# Mutating a nanobody against a ParE-like toxin domain

The target is a ParE-like toxin domain-containing protein from Cedecea sp. NFIX57.

Target sequence: MPRTNVVEAVPGLTLASPAPPACLSKANRQVMAFREGAHNYCQLKDRRQKGVLKINVGPFWRLFSRNNGESWVLMTHERYDTERKKKR

Starting nanobody, numbered sequentially along the chain: EVKLVESGGGLVQPGGSLRLSCAASGSISSFDSSGWYRQTPGKQRDLVADIGIDGDAFYGDSVKGRFTISRDNTKNTVYLQMNSLKPEDTAVYYCYGLDDDDPTYWGQGTQVTVSS

Computed backbone of the complex, before any changes:
Amino acid sequence: MPRTNVVEAVPGLTLASPAPPACLSKANRQVMAFREGAHNYCQLKDRRQKGVLKINVGPFWRLFSRNNGESWVLMTHERYDTERKKKR
Amino acid sequence: EVKLVESGGGLVQPGGSLRLSCAASGSISSFDSSGWYRQTPGKQRDLVADIGIDGDAFYGDSVKGRFTISRDNTKNTVYLQMNSLKPEDTAVYYCYGLDDDDPTYWGQGTQVTVSS
């Protein structure tokens, strides 16, 4: 039986959980803007881990990357708050 | 601490226009995005429009082409111009602002009712 735990919305963007259509659409646009050189992201400050980036997707969703924007995971704000603290 | 206050809501006929304002008590120049959500009773919250620090705007599909978001950093105000209003736009509209290290700032909401 095939098991599907992650949905890849566009190349390099996966969903940690289902998102409303408007949020997914904005997330896709934000990833594309990042790849075109937009400064739509925040680099998290961590001396032990470089390339940790965040993009806001409205008030309840975040795009998170641990590889300098090579790939992104769309997640809820609550999950993002947990994820960003794992490597302090 | 920044407080957000919405204004400009009200009752309007289909096809009409309204301009919502979201006045901040402090500077919004550091917000990486600001925008509008709306809540219709019995439905999920709906992302209406969002504007980033660089002025890039995003619209939900149901409002694209009819609504325009803009931002005035000198007045610390975000605007939503709503044209060609439809009954399905009836909702409470909430303004929000995002900063990296602070909680999301929310307004208390303004009612928009589109009805004959």

All structures and binding effects described here are computed, not measured.

1. Three binder mutations, F to Q at position 58, L to T at 98 and D to I at 100, are together predicted to improve binding. In CDR2, F58 lay against the target's S25, K26 and R29, whereas Q58 packs against A22 and K26 and hydrogen bonds to R29. In CDR3, T98 keeps leucine's contact with target N56 but gives up G58 and P59. I100 leaves target C42 for N40 and Y41, and its backbone hydrogen bonds to K54. No single mutation can take the credit, and all three enter the parent sequence.

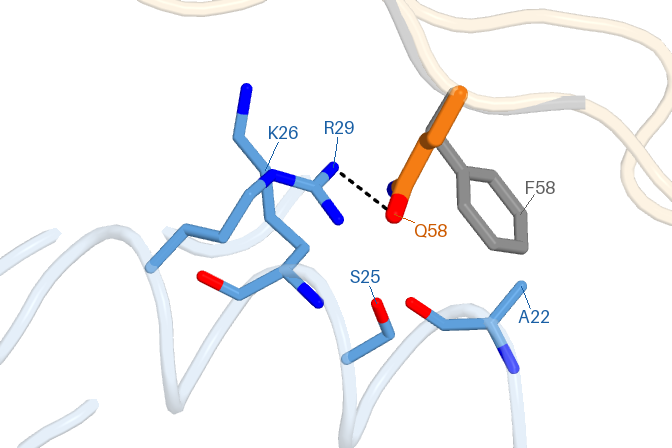
F to Q at position 58 near target A22, S25, K26 and R29, with the old side chain gray, the new one orange and the target's residues blue. The close-ups each come from a single predicted structure, whose polar contacts are dashed; only those that persist from model to model count as bonds in the text.

2. With D to E at position 32, G to R at 52 and Y to L at 59, computed binding drops sharply. No reliable pose emerges. The binder's D32, in CDR1, had hydrogen bonded to target N56, while G52 and Y59 only grazed target K26 and A22, respectively. A longer acid may misplace that bond, or arginine may repel K26, but the effects cannot be separated.

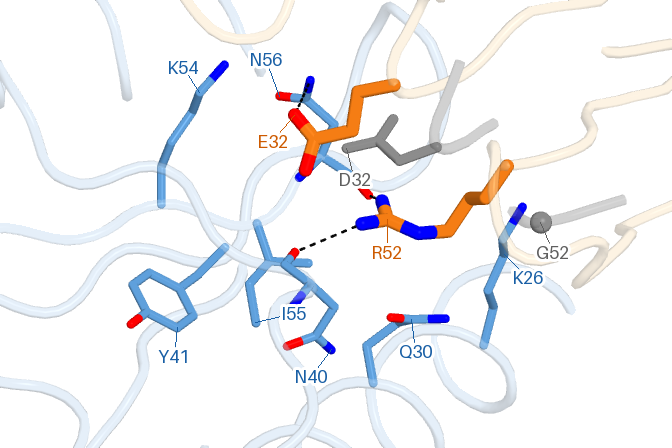
G to R at position 52 and D to E at 32, with target K26, Q30 and N56.

3. Changing Y to A at position 96 is predicted to impair binding severely. This CDR3 tyrosine rests against target P59, and without it the model cannot place the binder with confidence. Aromatic rings stack well on proline, and a methyl group is probably too small to substitute.

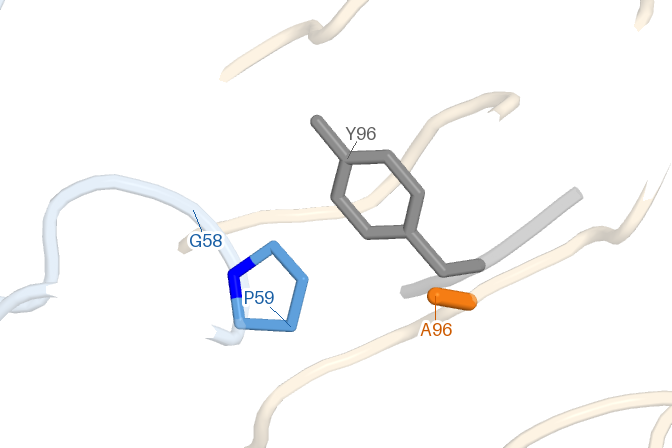
Y to A at position 96, beside target G58 and P59.

4. The mutation G to D at position 52 makes the modelled interaction much weaker. Glycine only brushed target K26, and although an acid might seem a natural partner for that lysine, no dependable pose results. Crowding more negative charge near the binder's D50 and D56 is one possible cause.

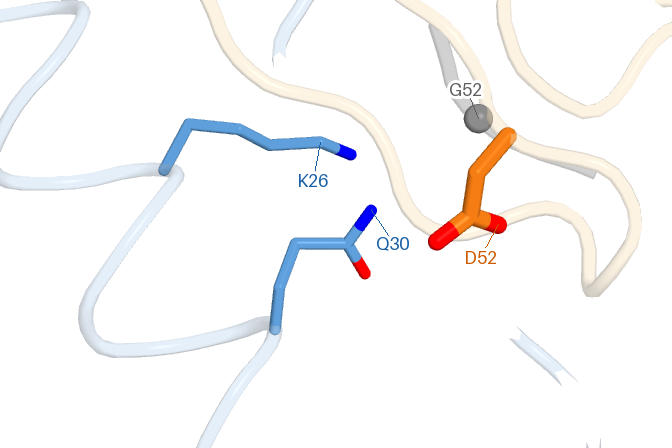
G to D at position 52, near target K26 and Q30.

5. When I to L at position 51, Y to R at 59 and I to L at 100 are combined, the modelled interface deteriorates badly. Of the original residues, only I100 made substantial contact, with target N40, Y41 and K54. Leucine's different branching may fit poorly there, but with the pose uncertain, either CDR2 mutation could also be responsible.

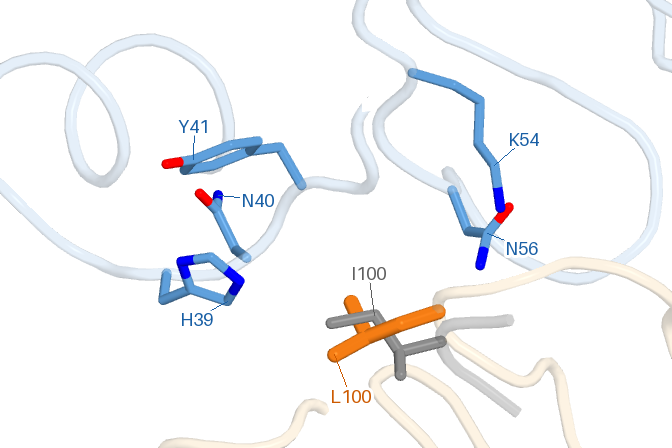
I to L at position 100, with target N40, Y41 and K54.

6. A variant carrying D to A at position 50, T to I at 98 and D to F at 102 is predicted to diminish binding greatly. In the parent sequence, D50 and D102 form salt bridges with target K26 and R62, respectively, and T98 sits against target N56. Hydrophobic replacements cannot supply those charge pairs, which may be why no convincing pose is found.

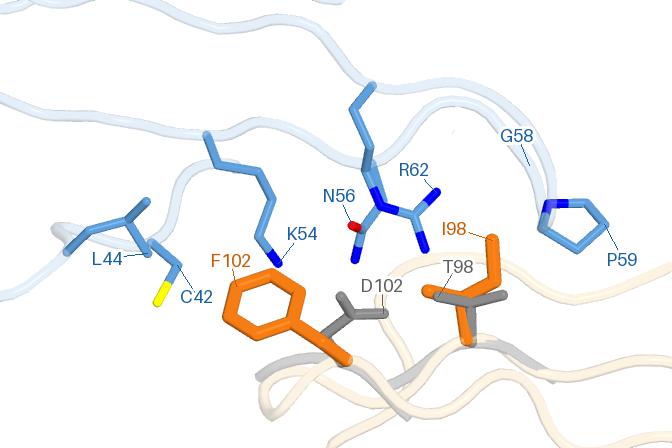
D to F at position 102 and T to I at 98, overlaid on the parent's pose near target N56 and R62.

7. Mutating D to S at position 50, D to G at 99 and D to N at 101 sends computed binding far down. The binder's placement becomes unclear. Serine cannot reproduce D50's salt bridge to target K26, and glycine may loosen the loop where D99's backbone bonds to target N56. D101 had only skimmed target C42 and K54. The individual contributions remain unknown.

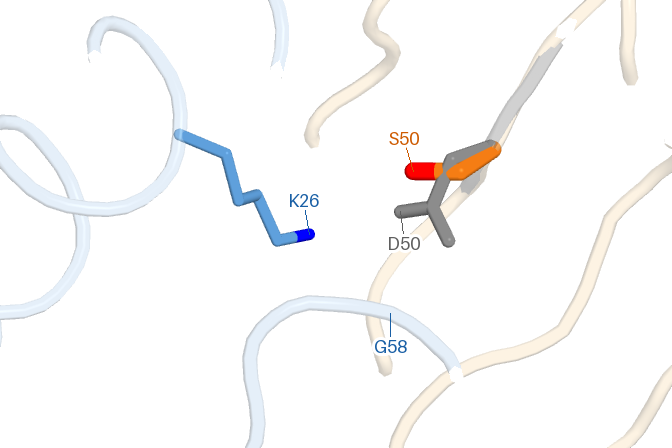
D to S at position 50, overlaid on the parent's pose beside target K26 and G58.

8. With Y to L at position 96, the modelled interaction gets far weaker. Leucine retains much more hydrophobic bulk than alanine, yet again there is no trustworthy pose. Packing against target P59 seems to call for tyrosine's flat ring or its reach.

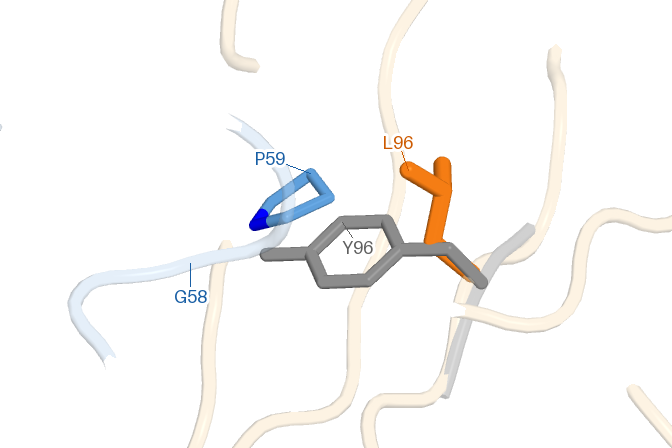
Y to L at position 96, overlaid on the parent's pose near target G58 and P59.

9. Changing G to Y at position 52 is predicted to boost binding. Where glycine offered almost nothing, tyrosine packs against K26 and Q30 on a target helix and hydrogen bonds to the backbone of target G58. The ring plausibly fills vacant space while its hydroxyl anchors it. Target K26 switches its salt bridge from binder D50 to D56, and binder Y96 regains a contact with target G58 that the first variant lost. Y52 joins the parent sequence.

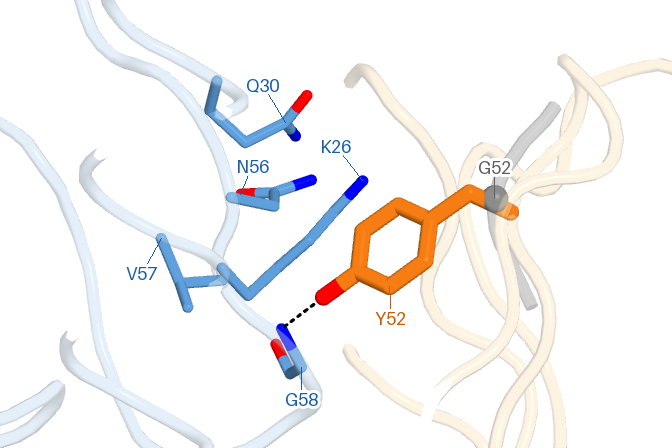
G to Y at position 52, with target K26, Q30 and G58.

10. Computed binding goes up with D to S at position 101. Neither residue does much directly: aspartate grazed target C42, and serine grazes C42 and K54. The gains appear next door, where binder D102 adds a backbone hydrogen bond to target R62 and packs against H77. Removing a charge from this acidic stretch of CDR3 may let the loop settle better. S101 is carried forward.

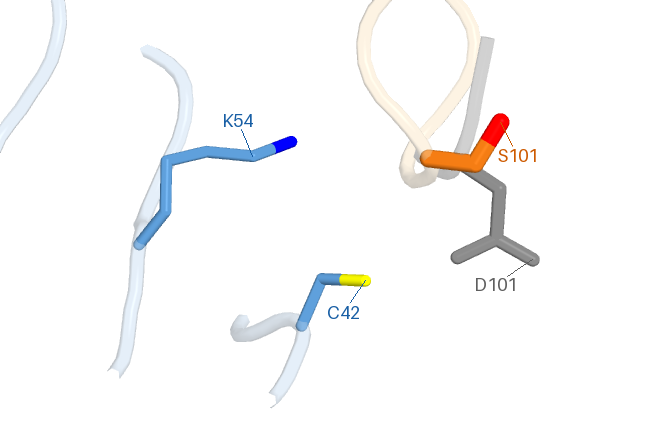
D to S at position 101, near target C42 and K54.

11. The mutation D to S at position 102 is predicted to impair binding. Aspartate made a salt bridge and a backbone hydrogen bond with target R62, and both packed against and hydrogen bonded to H77. Serine makes only glancing contact with target K54 and R62. Those losses apparently outweigh any relief from removing an acid near the target's D81.

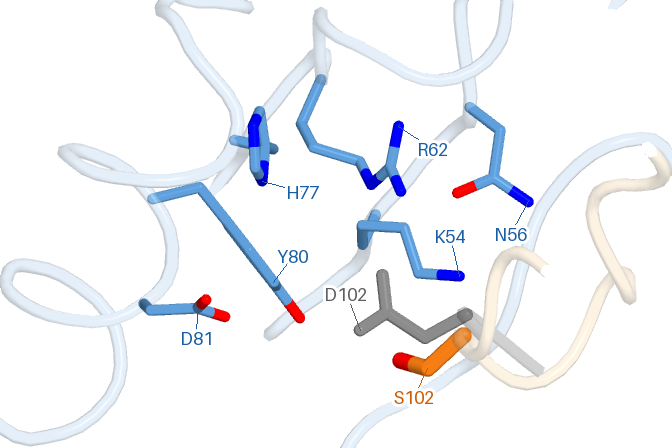
D to S at position 102, with target K54, R62, H77 and D81.

12. On changing Y to V at position 96, the modelled interface deteriorates markedly. Valine still touches target P59 but no longer packs against G58, and binder D102 loses its packing on target H77. As with alanine and leucine, an aliphatic side chain appears unable to do the ring's job.

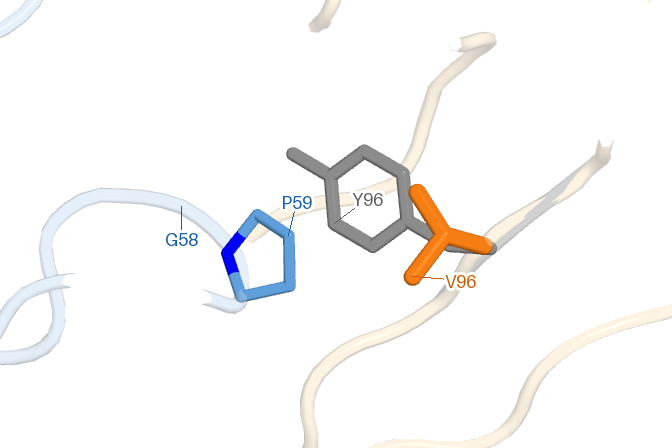
Y to V at position 96, beside target G58 and P59.

13. D to Q at position 102 is predicted to diminish binding substantially. Glutamine can hydrogen bond, but it is longer and uncharged, and it loses the interactions with target R62 and H77, merely brushing K54. Elsewhere, binder I100 picks up packing on target Y41 while Q58 loses it on K26. Together with the serine variant, this suggests the site needs a negative charge.

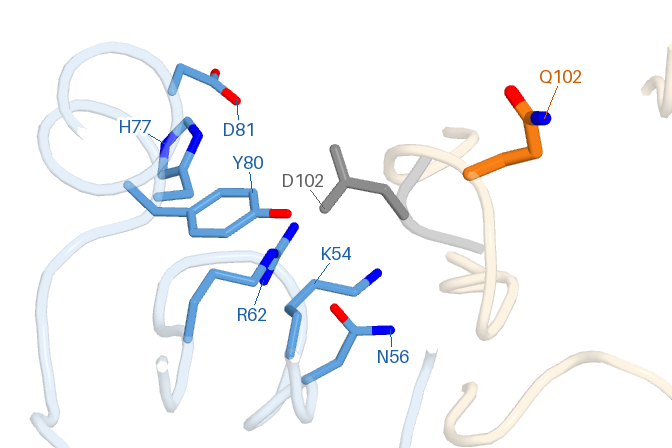
D to Q at position 102, with target K54, R62, H77 and D81.

14. Combining D to G at position 32, D to P at 50 and Y to I at 96 makes computed binding fall steeply. No credible pose remains. Glycine removes the side chain that met target N56, proline may distort the strand at position 50, and isoleucine replaces the ring over target G58 and P59. The other position 96 variants suggest that the last change could be enough, though it is not isolated here.

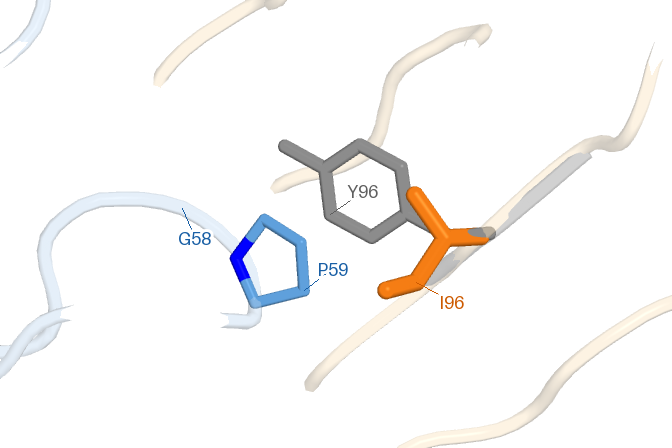
Y to I at position 96, overlaid on the parent's pose near target G58 and P59.

15. The modelled interaction becomes much weaker with Y to R at position 52. Arginine packs against and hydrogen bonds to target Q30, but gives up tyrosine's contacts with K26 and the G58 backbone. Target K26 returns from binder D56 to D50, and binder Y96 and D102 lose packing on target G58 and H77, respectively. A flexible, positive side chain probably suits this lysine's neighborhood poorly.

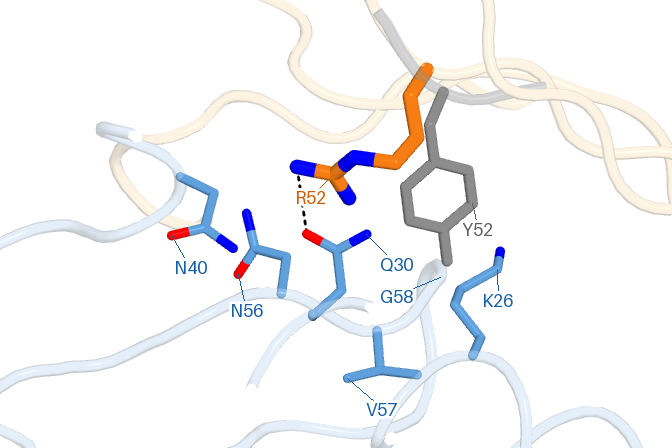
Y to R at position 52, with target K26, Q30 and G58.

16. Changing Y to N at position 52 is predicted to impair binding heavily. Asparagine makes no lasting contact with the target, presumably being too short to span the gap that tyrosine filled. Binder D50 pairs with target K26 again, but D56 loses its salt bridges to K26 and R29, and Y96 slips off target G58.

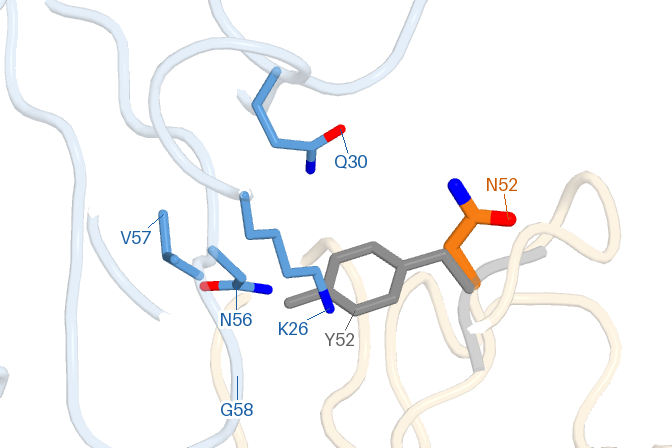
Y to N at position 52, with target K26, Q30 and G58.

The best design overall is variant 10, which carries Y52, Q58, T98, I100 and S101. It has a confidently modelled interface and is predicted to bind far better than the starting nanobody.

Final sequence: EVKLVESGGGLVQPGGSLRLSCAASGSISSFDSSGWYRQTPGKQRDLVADIYIDGDAQYGDSVKGRFTISRDNTKNTVYLQMNSLKPEDTAVYYCYGTDISDPTYWGQGTQVTVSS

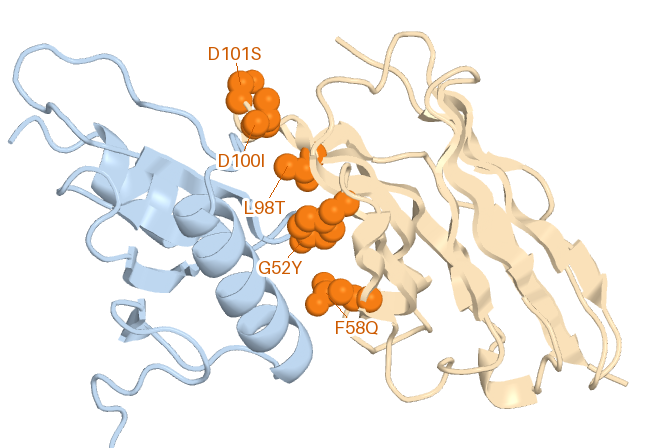
The final complex, with the target pale blue, the binder pale orange and the side chains that differ from the start as orange spheres.

For this target, the predictions favor aromatic rings around its G58, P59 and F60 loop. The binder's Y96 covers G58 and P59, while framework residues Y37 and W106, never varied here, meet P59 and F60. Tyrosine is also favored at binder position 52, where it links that loop to the target's K26 and Q30.

The favored acids face basic partners: binder D56 pairs with target K26 and R29, and D102 with R62, supported by H77. At position 101, which has no firm partner, serine is preferred to aspartate. The target's K54 and N56 take backbone hydrogen bonds from the binder's I100 and D99, respectively, with D32 and T98 also engaging N56. Q58, T98 and I100 are supported only as a set.

The predictions argue against small or aliphatic residues at binder position 96, neutral replacements for D102, and aspartate, asparagine or arginine at position 52.